# Mutating a nanobody against a Ligilactobacillus salivarius MYM-type domain

The target was the MYM-type domain-containing protein from Ligilactobacillus salivarius.

Target sequence: MMVEKNKFCKNCGKEIVNKYYYLDEDLLDKEKVFCSINCLFRNMLKTGKIEEITVKDYCKDGLSAICKSCNKEYFASDNELRKNKKLIVDRNGNEFCNADCCIDYYINTDEIILGRI

Starting nanobody, numbered sequentially along the chain: EVQLVESGGGLVQPGGSLRLSCAASGRAQRIRVMAWYRQAPGKGRELVAGITDDGRTDYADSVKGRFTISRDNAKNTLYLQMNSLRPEDTAVYYCAAAVIFGPYFDFSRPENYAYWGQGTLVTVSS

Structure prediction before any mutation:
């Protein structure tokens, strides 16, 4: 079989010509594919699979947040720089320092899958 | 961790009313969305109603005008007022909670909810 169905990035609309990324949970939805990790991440934000929230706002219950990827811990009482830092939180309550930690975790747990045309 | 405990289920005649409650405990202040789902015998779970922490609501068409969802954020308690009950409302009713919320949050997708209660049975019959 030499002809594949054309694929387009769900975030930016560009045609995918070699590699693409998708979430394992969306394996059966052939249209939810992305040309880059950045486009996938933006779509996760847009569709509510993850949320950005400051340490100050997220930790207002008095409990800390602990990055699932690197184990760094954050508190609402942290200094001005750290408390205004934006964390990434997913639907399961996993907490991440930033996009890189979130992406690394999702790759390492096979939740982000690389596909090739 | 969040724990959800439903109460208020029971037997009621058609046309009657019930009020369900769901108490959230643990890290309940991190809850962004709460919802009621139900599962009738032999059927899958379906959304009944959902409510965000800022008060936006969504209802299944089958319950619009009869059911009212509300929440008390200070008590972390979710309510469902069910009026004009019908036999087809017979189901186990589940409380669900999501810890994130985006502008395109779909209340009807069970995978969006990290926490679920044990359920409370509502039977509507003569």
């Amino acid at each position: 079989m030499m002809v594949e169905k054309n694929k387009f990035c769900k975030n930016c609309g560009k045609e995918i010509v070699n590699k693409y990324y998708y979430l394992d949970e969306d394996l059966l939805d052939k249209e939810k594919v992305f040309c880059s990790i950045n486009c996938l991440f933006r779509n996760m934000l847009k569709t509510g699979k993850i949320e950005e929230i400051t340490v100050k706002d997220y930790c207002k219950d008095g409990l800390s947040a602990i990055c699932k990827s690197c184990n760094k811990e954050y508190f609402a009482s942290d200094n001005e720089l750290r408390k205004n830092k934006k964390l990434i939180v997913d639907r399961n309550g996993n907490e991440f320092c930033n996009a890189d930690c979130c992406i690394d975790y999702y790759i390492n747990t096979d939740e982000i899958i690389l596909g090739r045309i | 961790e969040v724990q959800l405990v439903e109460s208020g289920g029971g037997l009621v005649q058609p046309g009657g009313s019930l009020r369900l409650s769901c108490a959230a405990s643990g890290r309940a202040q991190r809850i962004r969305v709460m919802a009621w789902y139900r599962q009738a015998p032999g059927k899958g779970r379906e959304l009944v109603a959902g409510i965000t922490d800022d008060g936006r609501t969504d209802y299944a068409d089958s319950v619009k005008g009869r059911f009212t969802i509300s929440r008390d954020n200070a008590k972390n308690t979710l309510y469902l007022q069910m009026n004009s009950l019908r036999p087809e409302d017979t189901a186990v009713y589940y409380c669900a909670a999501a810890v994130i919320f985006g502008p395109y949050f779909d209340f009807s997708r069970p995978e969006n909810y990290a926490y679920w209660g044990q359920g409370t049975l509502v039977t509507v019959s003569s």

All structures and mutation effects described here came from computational prediction, and none was measured.

## CDR3 around target R91

The first trial combined V99W and F101S in the binder's CDR3, and predicted binding was weaker than for the starting design. V99 had only grazed target D90, R91 and G93, while F101 had brushed target E51. With both mutations, the nanobody could no longer be placed reliably on the target. Tryptophan may have been too bulky, or the loop may have needed the phenylalanine ring for its shape, but the two effects could not be separated. The starting sequence remained the working design.

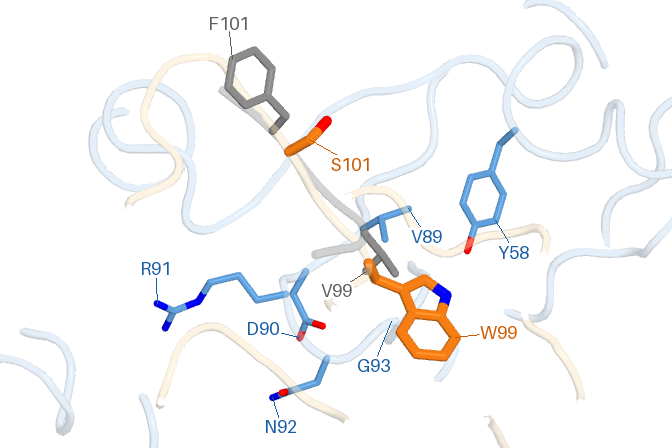
V99W and F101S are shown with target Y58 and V89 to G93, with old side chains in gray, new ones in orange and target residues in blue. The close-ups each come from a single predicted structure, whose polar contacts are dashed; the text counts only contacts that most of the models share.

E111S, further along CDR3, was also predicted to bind worse. The glutamate had made only glancing contact with target R91, and the serine variant had no dependable binding pose. So faint a contact explained little, although a negative charge near an arginine can help without forming a steady salt bridge.

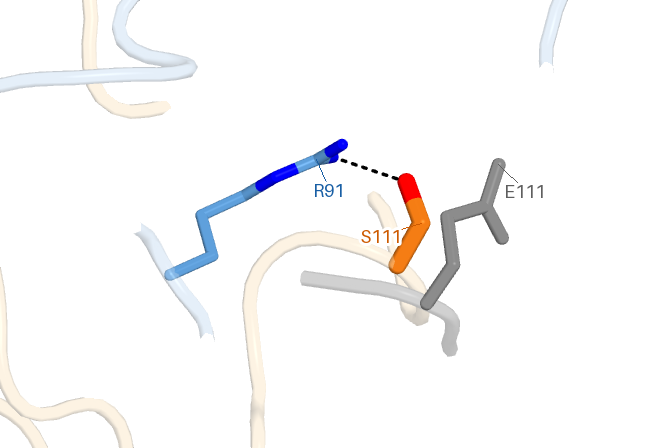
E111S is shown beside target R91.

The next trial paired F105D with A114P, both in CDR3, and predicted binding became much stronger. F105 had had no lasting contact with the target, whereas D105 formed a salt bridge with target R91. A114 had scarcely reached target R91 and N92, whereas P114 packed against both.

Other binder residues changed their contacts too. V99 gained a backbone-to-backbone hydrogen bond with target R91 and settled against G93, and Y115 gained a hydrogen bond to the backbone of target N92. In CDR1, R30 gave up its hydrogen bond to the side chain of target Y58 and its packing on D61. The aspartate plausibly helped by complementing the arginine's charge, and the proline by stiffening the loop, but neither was introduced alone. Both were carried into the working design.

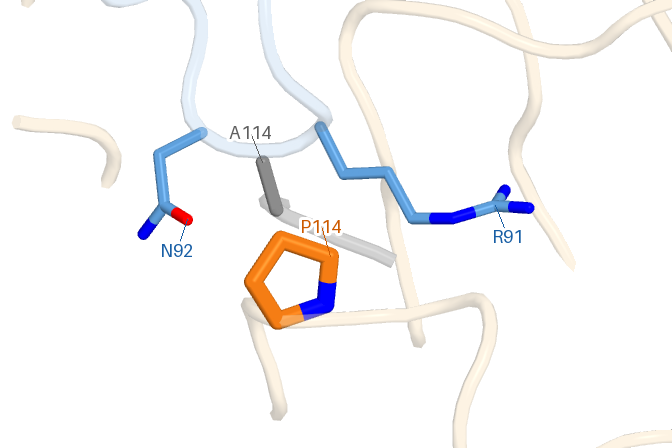
A114P is shown with target R91 and N92.

## CDR3 against target I50, V89 and N92

With I100W in CDR3, the nanobody was predicted to bind much worse than the new working design. I100 had nestled against target I50, E51, V89, D90 and R91, bridging two stretches of the target chain. Its compact, branched hydrocarbon was a natural partner for I50 and V89. The tryptophan variant yielded no trustworthy pose, which suggested that the site could not accommodate an indole ring.

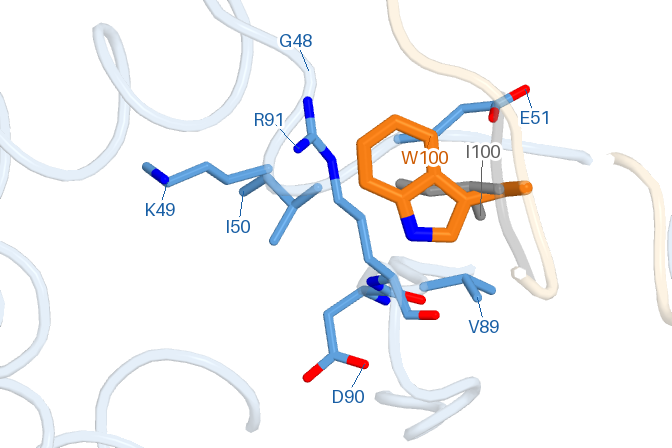
I100W is shown among target G48 to E51 and V89 to R91.

Making V99D and P114E together weakened predicted binding sharply. Binder V99 had hydrogen-bonded through its backbone to target R91 and rested on N92 and G93, while P114 had lain against R91 and N92. The variant's placement was too uncertain for new contacts to be read. An aspartate close to target D90 may have been repelled, and removing the proline may have loosened the loop. Either mutation, or both, could have been responsible.

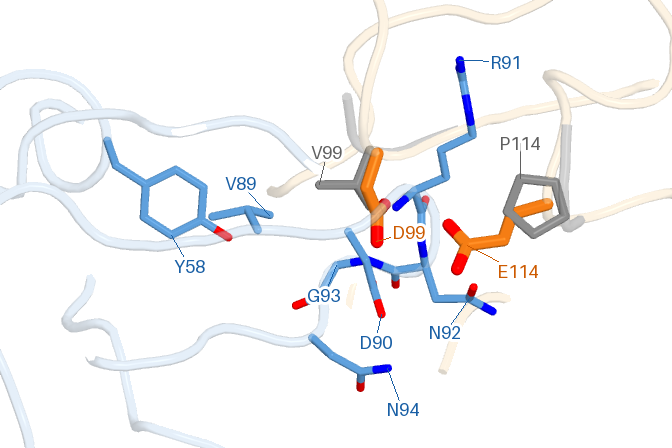
V99D and P114E are shown with the variant laid onto the earlier design's pose, near target Y58 and V89 to N94.

I100L exchanged isoleucine for its isomer and gave weaker predicted binding. Leucine reached the same target residues, I50, E51, V89, D90 and R91, but binder N112 lost its hydrogen bond to R91. Leucine branches one carbon further from the backbone than isoleucine does, and that change of shape may have disturbed the arrangement around R91. Matching the size and hydrophobicity was apparently not enough, and I100 stayed.

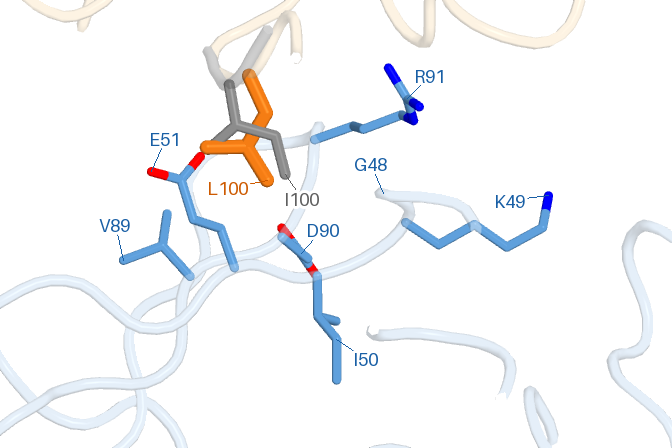
I100L is shown with target I50, E51, V89, D90 and R91.

## CDR1 at target Y58, D61 and E95

In CDR1, R30F made predicted binding much weaker. R30 had formed salt bridges with target D61 and E95, hydrogen-bonded to the backbones of Y58, L63 and S64, and packed against Y58 and L63. No reliable complex emerged with phenylalanine. Its ring has neither a positive charge nor hydrogen-bond donors, so it probably left the acidic groups and backbone carbonyls of this site without a partner.

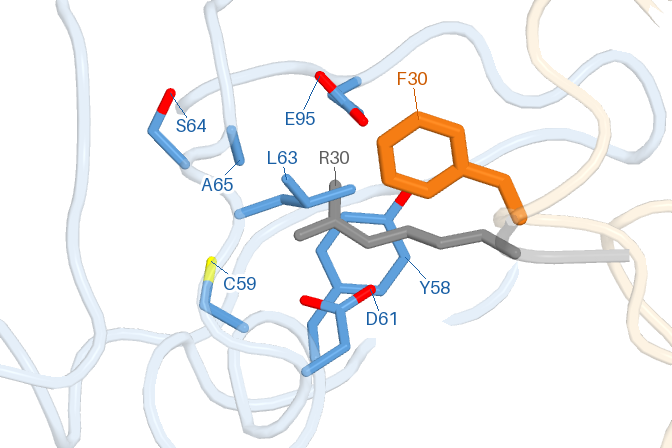
R30F is shown with the variant superimposed on the earlier design's pose, among target Y58, D61, L63, S64 and E95.

The R30W variant was likewise predicted to bind far worse. The arginine's network of salt bridges and hydrogen bonds again gave way to an uncertain pose. Tryptophan can donate a hydrogen bond, but it is neutral and rigid. Taken together, the two aromatic replacements suggested that this site depended on arginine's charge and spread of donors, for which extra packing surface was no substitute.

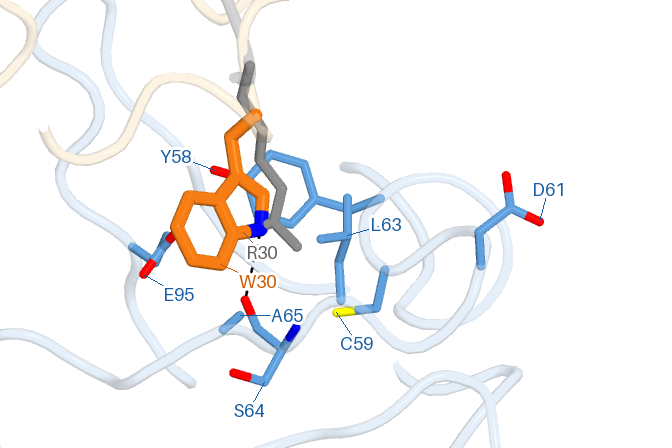
R30W is shown with target Y58, D61, L63, S64 and E95.

## CDR3 along target V89 to G93

A trial of V99L with Y115S produced a large drop in predicted binding. Binder V99 had lain along target R91 to G93, and Y115 had both packed against target N92 and hydrogen-bonded to its backbone. The double mutant had no well-defined position on the target. Leucine might have crowded the close approach of the two backbones, and serine was probably too short to stand in for tyrosine, but their shares of the loss remained unknown.

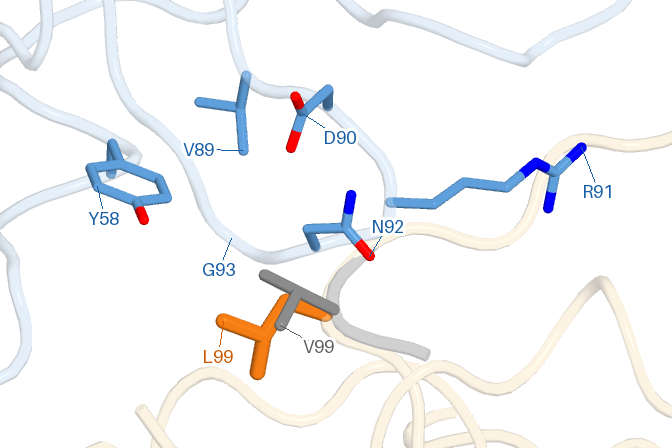
V99L is shown near target Y58 and V89 to G93.

Predicted binding was also far weaker with I100Y. The isoleucine's fit against target I50, V89 and their neighbours was not replaced by any credible pose. As with tryptophan, the likely difficulty was a large, flat ring in a space suited to a smaller aliphatic group.

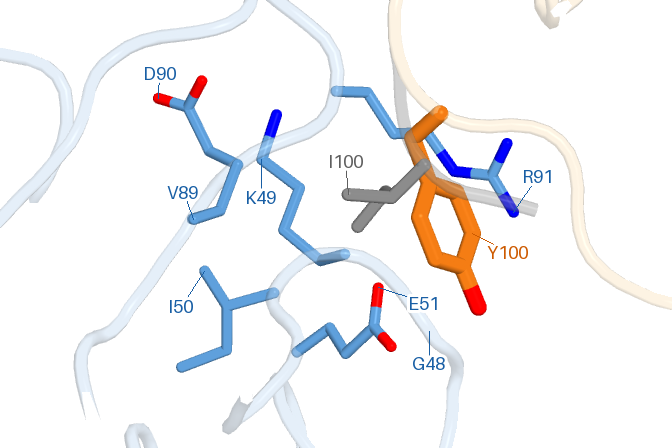
I100Y is shown with target G48 to E51 and V89 to R91.

## Charged contacts with target E51, R91 and E95

R32K in CDR1 and D105P in CDR3 were tried together, and the variant was predicted to bind much worse. R32 had formed a salt bridge with target E51, which the shorter lysine hardly reached. D105 had formed one with target R91, whereas proline kept no steady contact. Binder R30 also stopped packing against target L63. The loss of charge pairs in both loops was a reasonable explanation, though the trial did not show which mattered more.

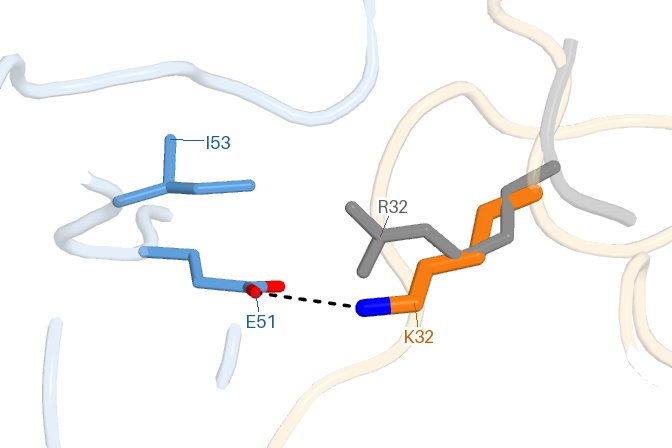
R32K is shown beside target E51 and I53.

On its own, the CDR1 mutation R27Y weakened predicted binding. R27 had made a salt bridge with target E95, and tyrosine found no consistent partner. The penalty was smaller than for the replacements of R30, which fitted the more limited role of R27 at the interface.

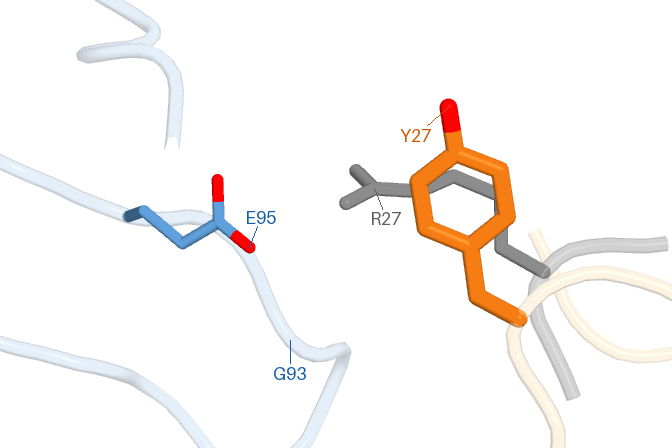
R27Y is shown with target G93 and E95.

## The centre and edges of the CDR3 surface

I100N led to much weaker predicted binding. Asparagine hydrogen-bonded to the backbone of target G48, used its own backbone to hydrogen-bond with R91, and still packed against R91. However, the isoleucine's packing on target I50, E51, V89 and D90 disappeared, as did that of binder R30 on target L63. The new polar contacts apparently could not make up for the lost nonpolar fit.

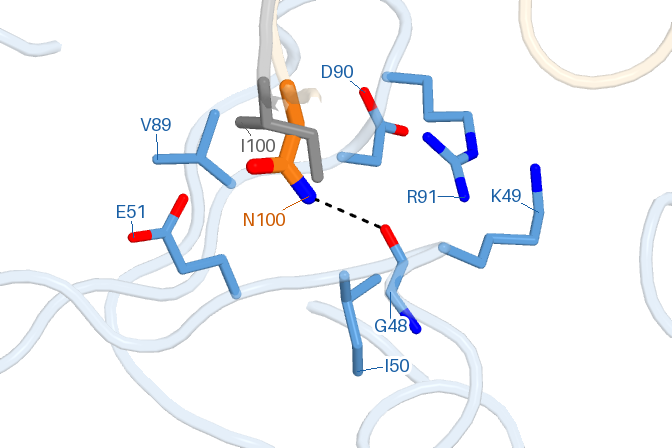
I100N is shown among target G48, I50, E51, V89, D90 and R91.

With Y115T, the nanobody was predicted to bind worse. Tyrosine had leaned on target N92 and hydrogen-bonded to its backbone, while threonine only skimmed that residue. Both side chains carry a hydroxyl, so the difference probably lay in the reach and surface of the aromatic ring.

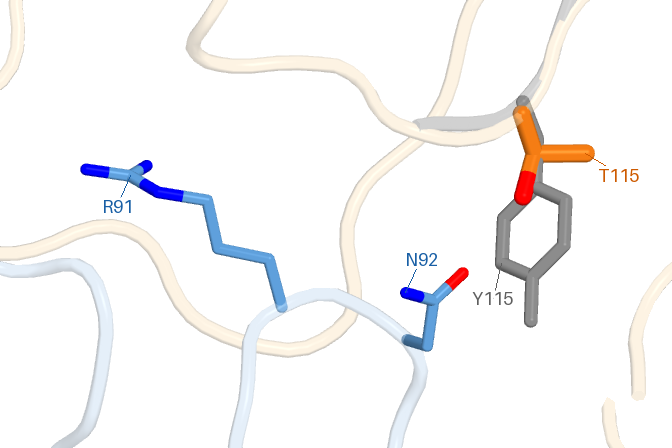
Y115T is shown next to target R91 and N92.

Y104N strengthened predicted binding and joined the working design. Binder Y104 had packed against target K46 in the starting complex, but by this stage it had no persistent target contact, and asparagine made none either. The contacts therefore did not explain the gain. An indirect effect on the shape of CDR3 was possible.

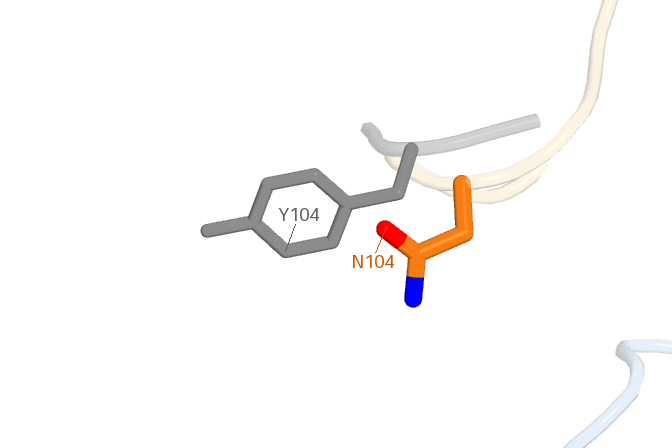
Y104N is shown with no target residue close enough to be drawn.

## The whole interface

The best design overall carried Y104N, F105D and A114P. It was predicted to bind much better than the starting nanobody, and its interface was modelled with confidence.

Final sequence: EVQLVESGGGLVQPGGSLRLSCAASGRAQRIRVMAWYRQAPGKGRELVAGITDDGRTDYADSVKGRFTISRDNAKNTLYLQMNSLRPEDTAVYYCAAAVIFGPNDDFSRPENYPYWGQGTLVTVSS

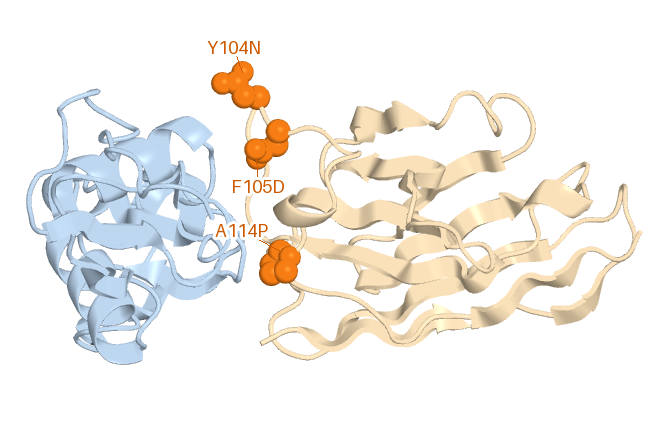
The final complex is shown with the target in pale blue, the binder in pale orange and the side chains that differ from the start as orange spheres.

In CDR1, the predictions favored arginines facing the target's acidic residues. R30 was central, pairing with target D61 and E95 while hydrogen-bonding to nearby backbone. R27 also paired with target E95, and R32 with target E51, although R32 was only ever changed alongside another mutation.

In CDR3, they favored isoleucine at position 100, against target I50 and V89, and a close fit around target R91 and N92. That fit involved the backbone and small side chain of V99, an acid at 105, a hydrogen bond from N112, proline at 114 and tyrosine at 115. Asparagine was preferred to tyrosine at 104 for reasons that remained unclear.

The predictions argued against aromatic replacements at 27 or 30, against aromatic or polar residues or even leucine at 100, and against shortening Y115 or removing the charge of E111. Larger or acidic residues at 99 also fared poorly, but only paired mutations supported that caution.